Tuning an antibody against a WYL domain, round by round

The target is a WYL domain-containing protein from Thermicanus, possibly just one domain of it: MRVLLRKALSQQRPIEVIYLDEKGLLTQRVIQVYHFDETHLFGYCFLRREPRTFRLDRILAMTETGKKRSKKIPV

The starting binder is an antibody Fv: VH: EVQLQQSGAELVRPGASVKLSCTASGFTFTFYAMHWVKQRPEQGLEWIGRIYPGLGDTRYAPKFQDKATITADTSSNTAYLQLSSLTSEDTAVYYCTRESDDSGDELAYWGQGTTLTVSS VL: DIQMTQTTSSLSASLGDRVTISCRASQDIDGELNWYQQKPDGTVKLLIYYANKLQSGVPSRFSGSGSGTDYSLTISNLEQEDIATYFCQQARGSPWTFGGGTKLEIK

Predicted structure:
């Protein structure tokens, strides 16, 4: 995971993740990574169309391909 | 431990401007949106807007678009709410808040509030 | 804007009681509903998010329920520290909006 995040950040490429959100729902997200640390990832979420922070321990799968989804009006 | 420390009470005259502050500690300031909420006894709680300090990206409720300016200083971990052209309707307690750890749609952490009194 | 209505502005109950506070949205908010507690000293805490999820550190006597437009907060085994005003808030649409609050007093 961390190796792929460093690669995506350096190459300015989106990643695609399967994320377990706070509601207990699994969602597919495309994220443009801005930065990360040992526990969290901050990036632009194309599903939400806004910046968001993700817990790394809730990312169940990660790849370097991107897809766009939109579900609700962001705040 | 997440802490949001707000500036002290303000007494200002109508027509003036004021800048309220909220200093954050216990988390990486650039990872989370900082929100401001207004509370008047008869109007309840009103969401003013939010900023992502790392990007400077802001969003406001339409009611506050021409009243409020939200800024942040990442070197001091401080968010600001500036209110312009003050009237008696701006007399309220103002809270700064931080979103949840994974950027959920809830206001997980709250400052102690700052009382603003606009008095002629 | 999505209007949030708490029809009960104040409520009196005894220690140990089970209390239910209601909140209604002007349109379907798909469970995007949070509950906050404001103590008399002004301290605000998140209690419940996404209609029925308990925030970390909140006692299990607090629970949330509802769907669509109708939501409720239940406090079982009421304690002295539960003297507060309770607000619902929708996170479905911008701007986020709050209910008018329900003030809980213990007698």
């Amino acid at each position: 995971m961390r190796v792929l995040l460093r690669k995506a950040l350096s190459q300015q490429r989106p990643i695609e993740v399967i994320y377990l959100d706070e509601k207990g729902l699994l969602t597919q997200r495309v994220i443009q990574v801005y930065h990360f640390d040992e526990t969290h990832l901050f990036g632009y979420c194309f599903l939400r169309r806004e910046p968001r922070t993700f817990r790394l321990d809730r990312i169940l799968a990660m790849t370097e391909t991107g897809k766009k989804r939109s579900k609700k009006i962001p705040v | 431990e997440v802490q949001l420390q707000q500036s002290g009470a303000e007494l200002v005259r109508p027509g003036a401007s004021v800048k309220l502050s909220c200093t954050a500690s216990g988390f990486t300031f650039t990872f989370y949106a900082m929100h401001w909420v207004k509370q008047r006894p008869e109007q309840g709680l009103e969401w003013i807007g939010r900023i992502y300090p790392g990007l400077g990206d802001t969003r406001y409720a339409p009611k506050f678009q021409d009243k409020a300016t939200i800024t942040a200083d990442t070197s001091s971990n401080t968010a600001y709410l500036q209110l312009s052209s003050l009237t008696s309707e701006d007399t309220a307690v103002y809270y700064c808040t931080r979103e949840s750890d994974d950027s959920g749609d809830e206001l997980a952490y709250w400052g102690q509030g700052t009382t603003l009194t606009v008095s002629s | 804007d999505i209007q949030m209505t708490q029809t009960t502005s104040s409520l009196s109950a005894s220690l140990g009681d089970r209390v239910t506070i209601s909140c209604r949205a002007s349109q379907d908010i798909d469970g995007e509903l949070n509950w906050y507690q404001q103590k008399p000293d002004g301290t605000v805490k998140l209690l419940i998010y996404y209609a029925n999820k308990l925030q970390s550190g909140v006692p299990s006597r607090f629970s949330g329920s509802g769907s669509g437009t109708d939501y409720s907060l239940t406090i079982s085994n009421l304690e002295q520290e539960d003297i507060a005003t309770y607000f619902c808030q929708q996170a479905r649409g911008s701007p986020w909006t709050f209910g008018g609050g329900t003030k809980l007093e213990i007698k």

Binder residues are marked HC (heavy chain) or LC (light chain) and numbered sequentially along each chain. Unmarked residues belong to the target. The site lies mostly on beta strands, with adjoining loops and one helical residue, and mixes aromatic and charged side chains.

Every structure and binding outcome here comes from computation, not experiment. Each round mutates the baseline, the best design so far, and is compared with it. The starting antibody has no reliably predicted binding position.

Does predicted binding survive HC Ser103 to Asp intact? Result: yes, and it improves greatly. The antibody now settles into place. This CDR-H3 aspartate forms salt bridges with Arg29, Arg48 and Arg52, lies against Phe54, and makes backbone hydrogen bonds with Arg48 and Thr53. A negative charge plausibly suits a spot surrounded by three arginines. This becomes the baseline.

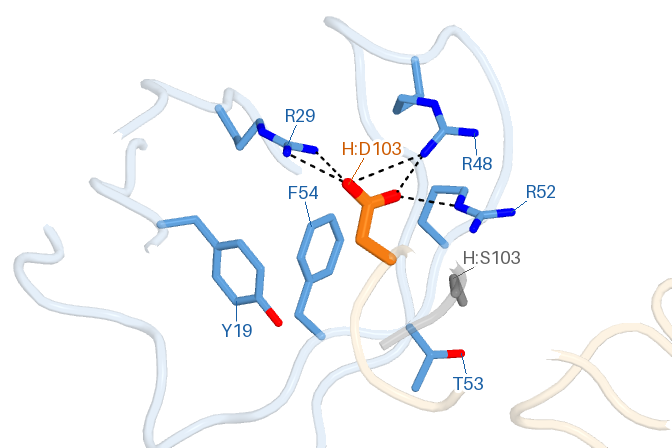
HC Ser103 to Asp near Arg29, Arg48 and Arg52, with the old side chain gray, the new one orange and target residues blue. Dashes in these pictures mark polar contacts in a single prediction; the text goes by what most predictions agree on, which may be fewer bonds.

Is binding diminished by HC Phe31 to Ile with HC Asp103 to Tyr? Result: yes, the prediction falls sharply. The model can no longer place the antibody reliably. HC Phe31, in CDR-H1, had rested against His35, Phe36, Asp37, His40 and Phe42, and tyrosine cannot replace the aspartate's salt bridges. Either mutation could contribute.

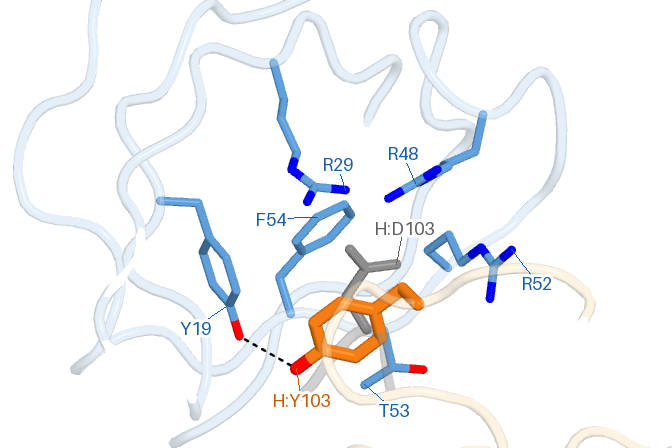
HC Asp103 to Tyr, with Arg29, Arg48 and Arg52.

Should we expect HC Phe31 to Ser with HC Glu106 to Thr to boost binding? Result: no, expect a steep decline. The serine hydrogen-bonds to His35, but of the ring's packing partners it keeps only Phe42. In CDR-H3, HC Thr106 removes a like-charge encounter with Glu22 and makes no lasting contact. Lost packing seems the likelier cause, though the two effects are not separated.

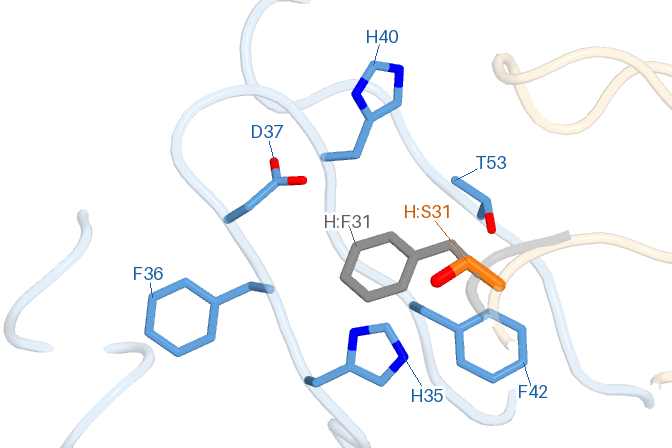
HC Phe31 to Ser, with His35, Phe36 and Phe42.

Does binding survive HC Asp103 to Thr? Result: no, it is predicted to weaken greatly. Threonine hydrogen-bonds to Glu22 and, through the backbone, to Arg52, but all three salt bridges disappear. New hydrogen bonds from HC Asp102 to Tyr19 and Glu22 do not compensate. Polarity without charge appears insufficient here.

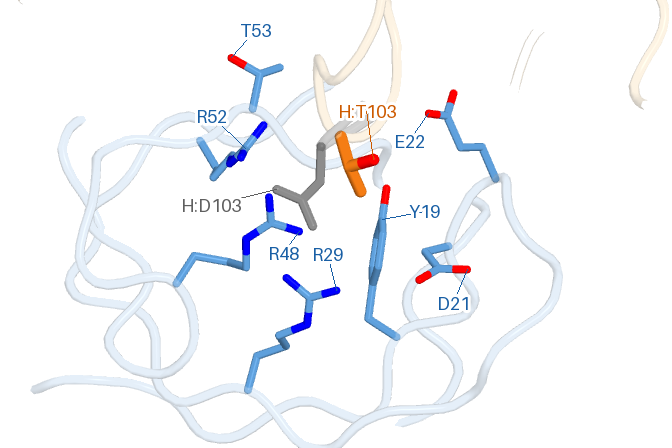
HC Asp103 to Thr, with Glu22, Arg29, Arg48 and Arg52.

Is binding diminished in the HC Asp102 to Lys variant? Result: yes, the model predicts a decline. The aspartate sat near the like-charged Glu22, but it also leaned on Arg55 and paired with Arg58. Lysine only grazes Glu22, and HC Asp103 loses its backbone bond to Thr53. The arginine contacts seem to outweigh any relief from repulsion.

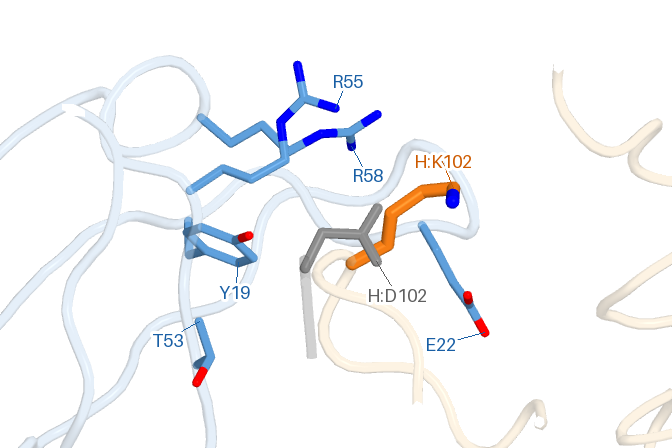
HC Asp102 to Lys, with Glu22, Arg55 and Arg58.

Should we expect a boost from HC Phe31 to Leu with HC Tyr32 to Phe? Result: yes, a boost is likely. Leucine keeps the old contacts except His40, which HC Phe32 picks up while staying against Thr53. Hydrogen bonds appear from HC Thr28 to Asp37 and between the HC Asp101 and Arg55 backbones, while HC Tyr52 switches from Arg52 to Glu50. The two nonpolar side chains may fit better together, but neither can take sole credit. Both join the baseline.

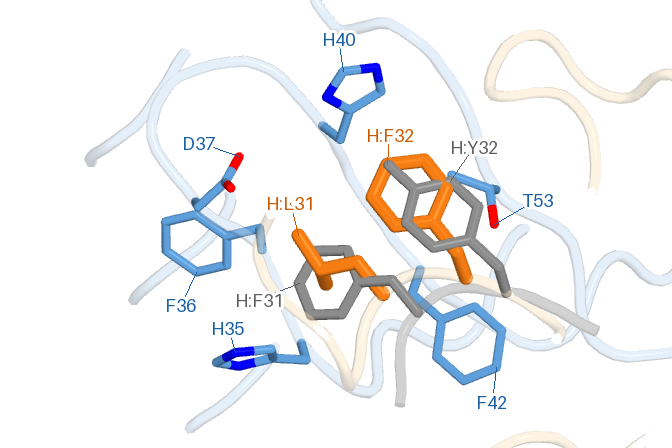
HC Phe31 to Leu and HC Tyr32 to Phe, with His40, Phe42 and Thr53.

Does binding come through HC Asp103 to Gly intact? Result: no, the predicted loss is large. Glycine has no side chain to offer the arginines and only brushes Arg52 and Thr53. HC Glu99 also loses its salt bridge to Arg52, and a new one between LC Glu32 and Lys23 brings no rescue.

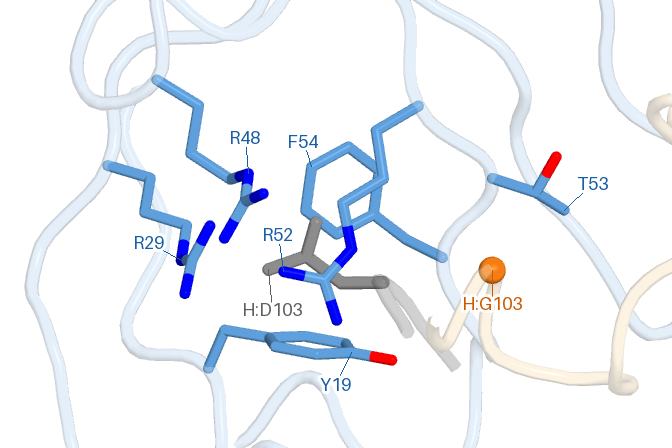
HC Asp103 to Gly, with Arg52, Thr53 and Phe54.

Is binding diminished by HC Phe32 to Trp? Result: yes, it is predicted to weaken. Tryptophan touches the same His40 and Thr53, but HC Leu31 loses Phe36 and HC Asp101 loses its backbone bond to Arg55. The larger ring may nudge its neighbors out of position.

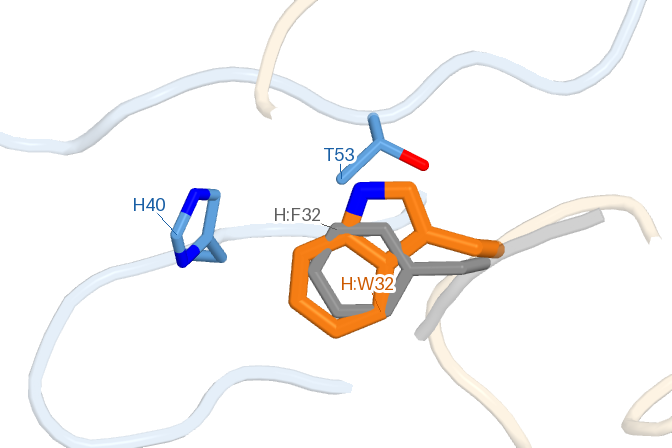
HC Phe32 to Trp, with His40 and Thr53.

Should we expect HC Asp105 to Gln to boost binding? Result: no, expect essentially no change. Salt bridges to Arg48 and Arg52 give way to a hydrogen bond with Arg48. This CDR-H3 charge looks dispensable, perhaps because HC Asp103 already engages both arginines. The baseline keeps the aspartate.

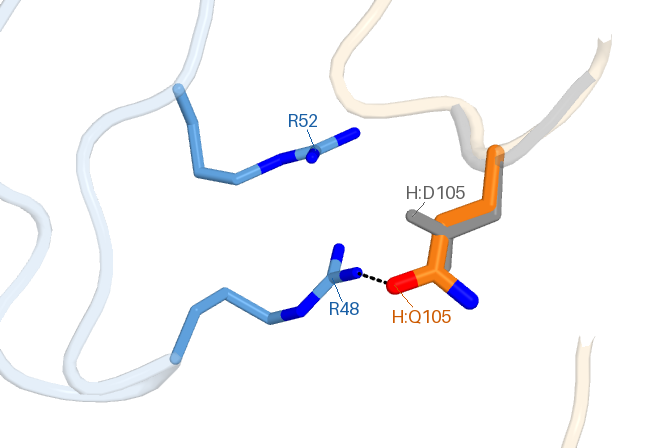
HC Asp105 to Gln, with Arg48 and Arg52.

Does binding survive HC Leu31 to Asn with HC Asp103 to Tyr? Result: no, the prediction worsens drastically. No dependable binding position remains. One mutation puts a polar amide on an aromatic patch and the other removes the charge facing the arginines, so the loss cannot be assigned to either.

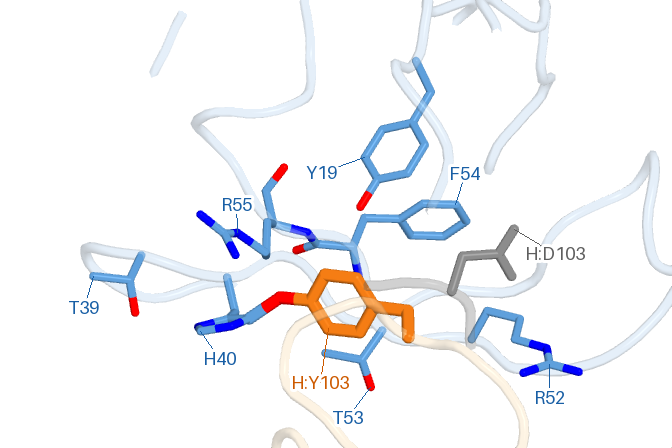
HC Asp103 to Tyr, with Arg52, Thr53 and Phe54.

Is binding diminished by HC Leu31 to Phe with HC Asp103 to Ser? Result: yes, predicted binding drops steeply. Phenylalanine keeps leucine's contacts and adds His40, whereas serine abandons the salt bridges and just rests against Glu22. That points toward the missing aspartate, although both residues change.

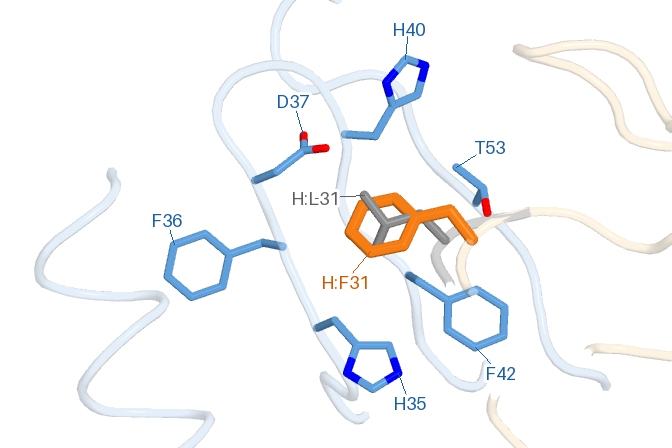
HC Leu31 to Phe, with His35, Phe36, His40 and Phe42.

Should we expect a boost from HC Glu99 to Val with HC Asp103 to Ser? Result: no, expect a large decline. Valine gives up the glutamate's salt bridge to Arg52 and finds no steady partner. Serine touches Glu22 and makes a backbone hydrogen bond with Arg52, but pairs with no charge. Earlier rounds suggest that losing HC Asp103 could be enough to explain this.

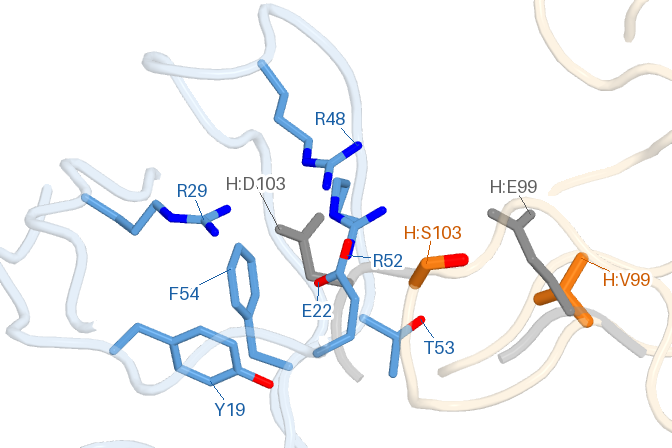
HC Asp103 to Ser and HC Glu99 to Val, with Glu22, Arg48 and Arg52.

Does binding survive HC Asp101 to Ile with HC Glu106 to Tyr? Result: no, the modelled interface is much weaker. Isoleucine lies against Glu22, Thr53 and Arg55, but loses the hydrogen bonds to His40 and the Arg55 backbone. Tyrosine swaps repulsion from Glu22 for a hydrogen bond, while HC Asp103 ends up near the like-charged Asp21. Together they seem to disturb how CDR-H3 sits.

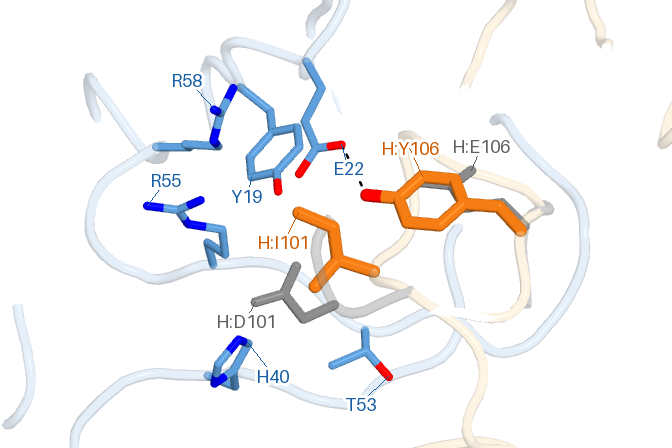
HC Asp101 to Ile and HC Glu106 to Tyr, with Glu22, His40 and Arg55.

Is binding diminished in the LC Lys53 to Tyr variant? Result: no, the prediction is about the same. Both side chains at this CDR-L2 position rest against Lys23. The new tyrosine adds a hydrogen bond to its backbone, and LC Tyr50 also bonds to Lys23. The contacts do not explain why this yields no gain. The baseline stays.

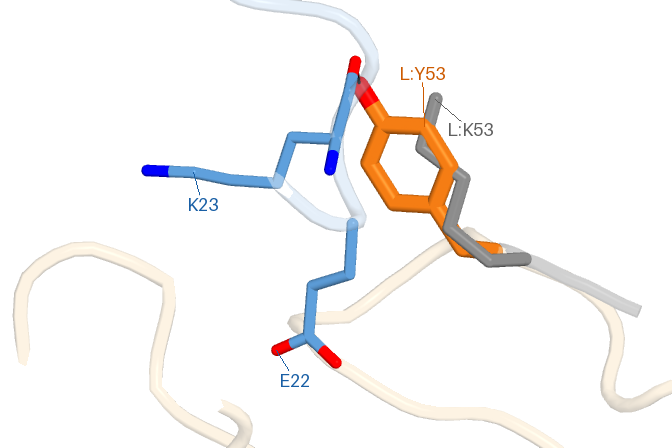
LC Lys53 to Tyr, with Glu22 and Lys23.

Should we expect HC Leu55 to Ile to boost binding? Result: no, expect little or no change. Both isomers reach from CDR-H2 to Tyr34, Phe42 and Pro51, a nonpolar surface that apparently accepts either shape. Leucine stays.

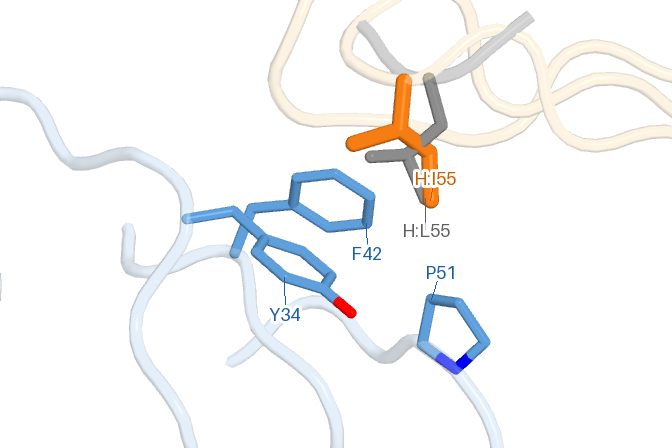
HC Leu55 to Ile, with Tyr34, Phe42 and Pro51.

Does predicted binding survive HC Glu99 to Ile intact? Result: yes, and it improves. The salt bridge to Arg52 goes, and isoleucine makes no lasting target contact. HC Asp103 gains a backbone hydrogen bond with Arg52, while HC Tyr52 loses its bond to Glu50. These contacts do not clearly explain the gain. Isoleucine may help shape CDR-H3, and the earlier valine, paired with the loss of HC Asp103, does not test that idea. The mutation is kept.

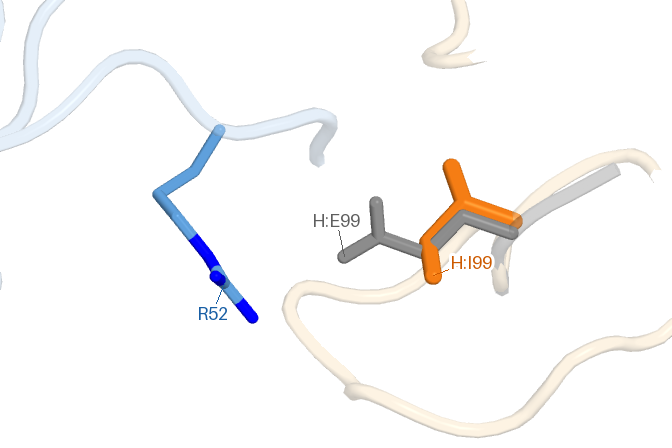
HC Glu99 to Ile, with Arg52.

The best design carries HC Phe31 to Leu, HC Tyr32 to Phe, HC Glu99 to Ile and HC Ser103 to Asp. It has a confidently modelled interface and is predicted to bind far better than the start: VH: EVQLQQSGAELVRPGASVKLSCTASGFTFTLFAMHWVKQRPEQGLEWIGRIYPGLGDTRYAPKFQDKATITADTSSNTAYLQLSSLTSEDTAVYYCTRISDDDGDELAYWGQGTTLTVSS VL: DIQMTQTTSSLSASLGDRVTISCRASQDIDGELNWYQQKPDGTVKLLIYYANKLQSGVPSRFSGSGSGTDYSLTISNLEQEDIATYFCQQARGSPWTFGGGTKLEIK

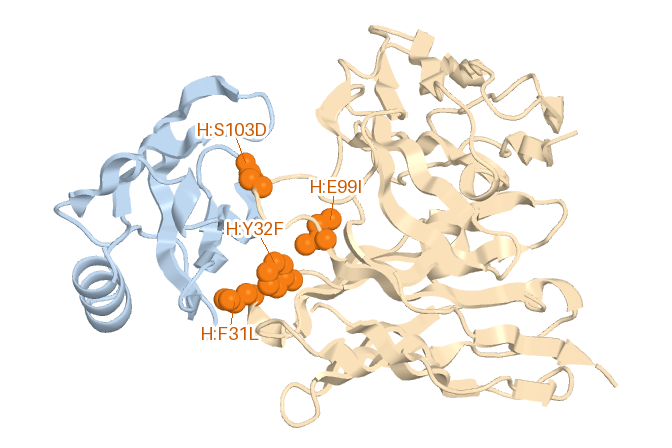
The final complex, with the target pale blue, the binder pale orange and the mutated side chains as orange spheres.

What does this target want? Above all, the predictions favor aspartate at HC 103, facing Arg29, Arg48 and Arg52. Every variant that replaces it fares far worse. They also favor aspartate over lysine at HC 102, beside Arg58, and keeping the hydrogen bonds of HC Asp101 to His40 and Arg55, though that residue is never changed alone. Not every acid is needed: HC 105 tolerates glutamine, and HC 99 does better as isoleucine.

On the aromatic patch, the predictions favor nonpolar side chains: leucine at HC 31 together with phenylalanine at HC 32, and leucine or isoleucine at HC 55. They argue against tryptophan at HC 32 and, less firmly, small polar residues at HC 31. Extra light-chain hydrogen bonds to Lys23 bring no computed benefit, and no contact gained in these rounds makes up for leaving the arginine cluster without HC Asp103.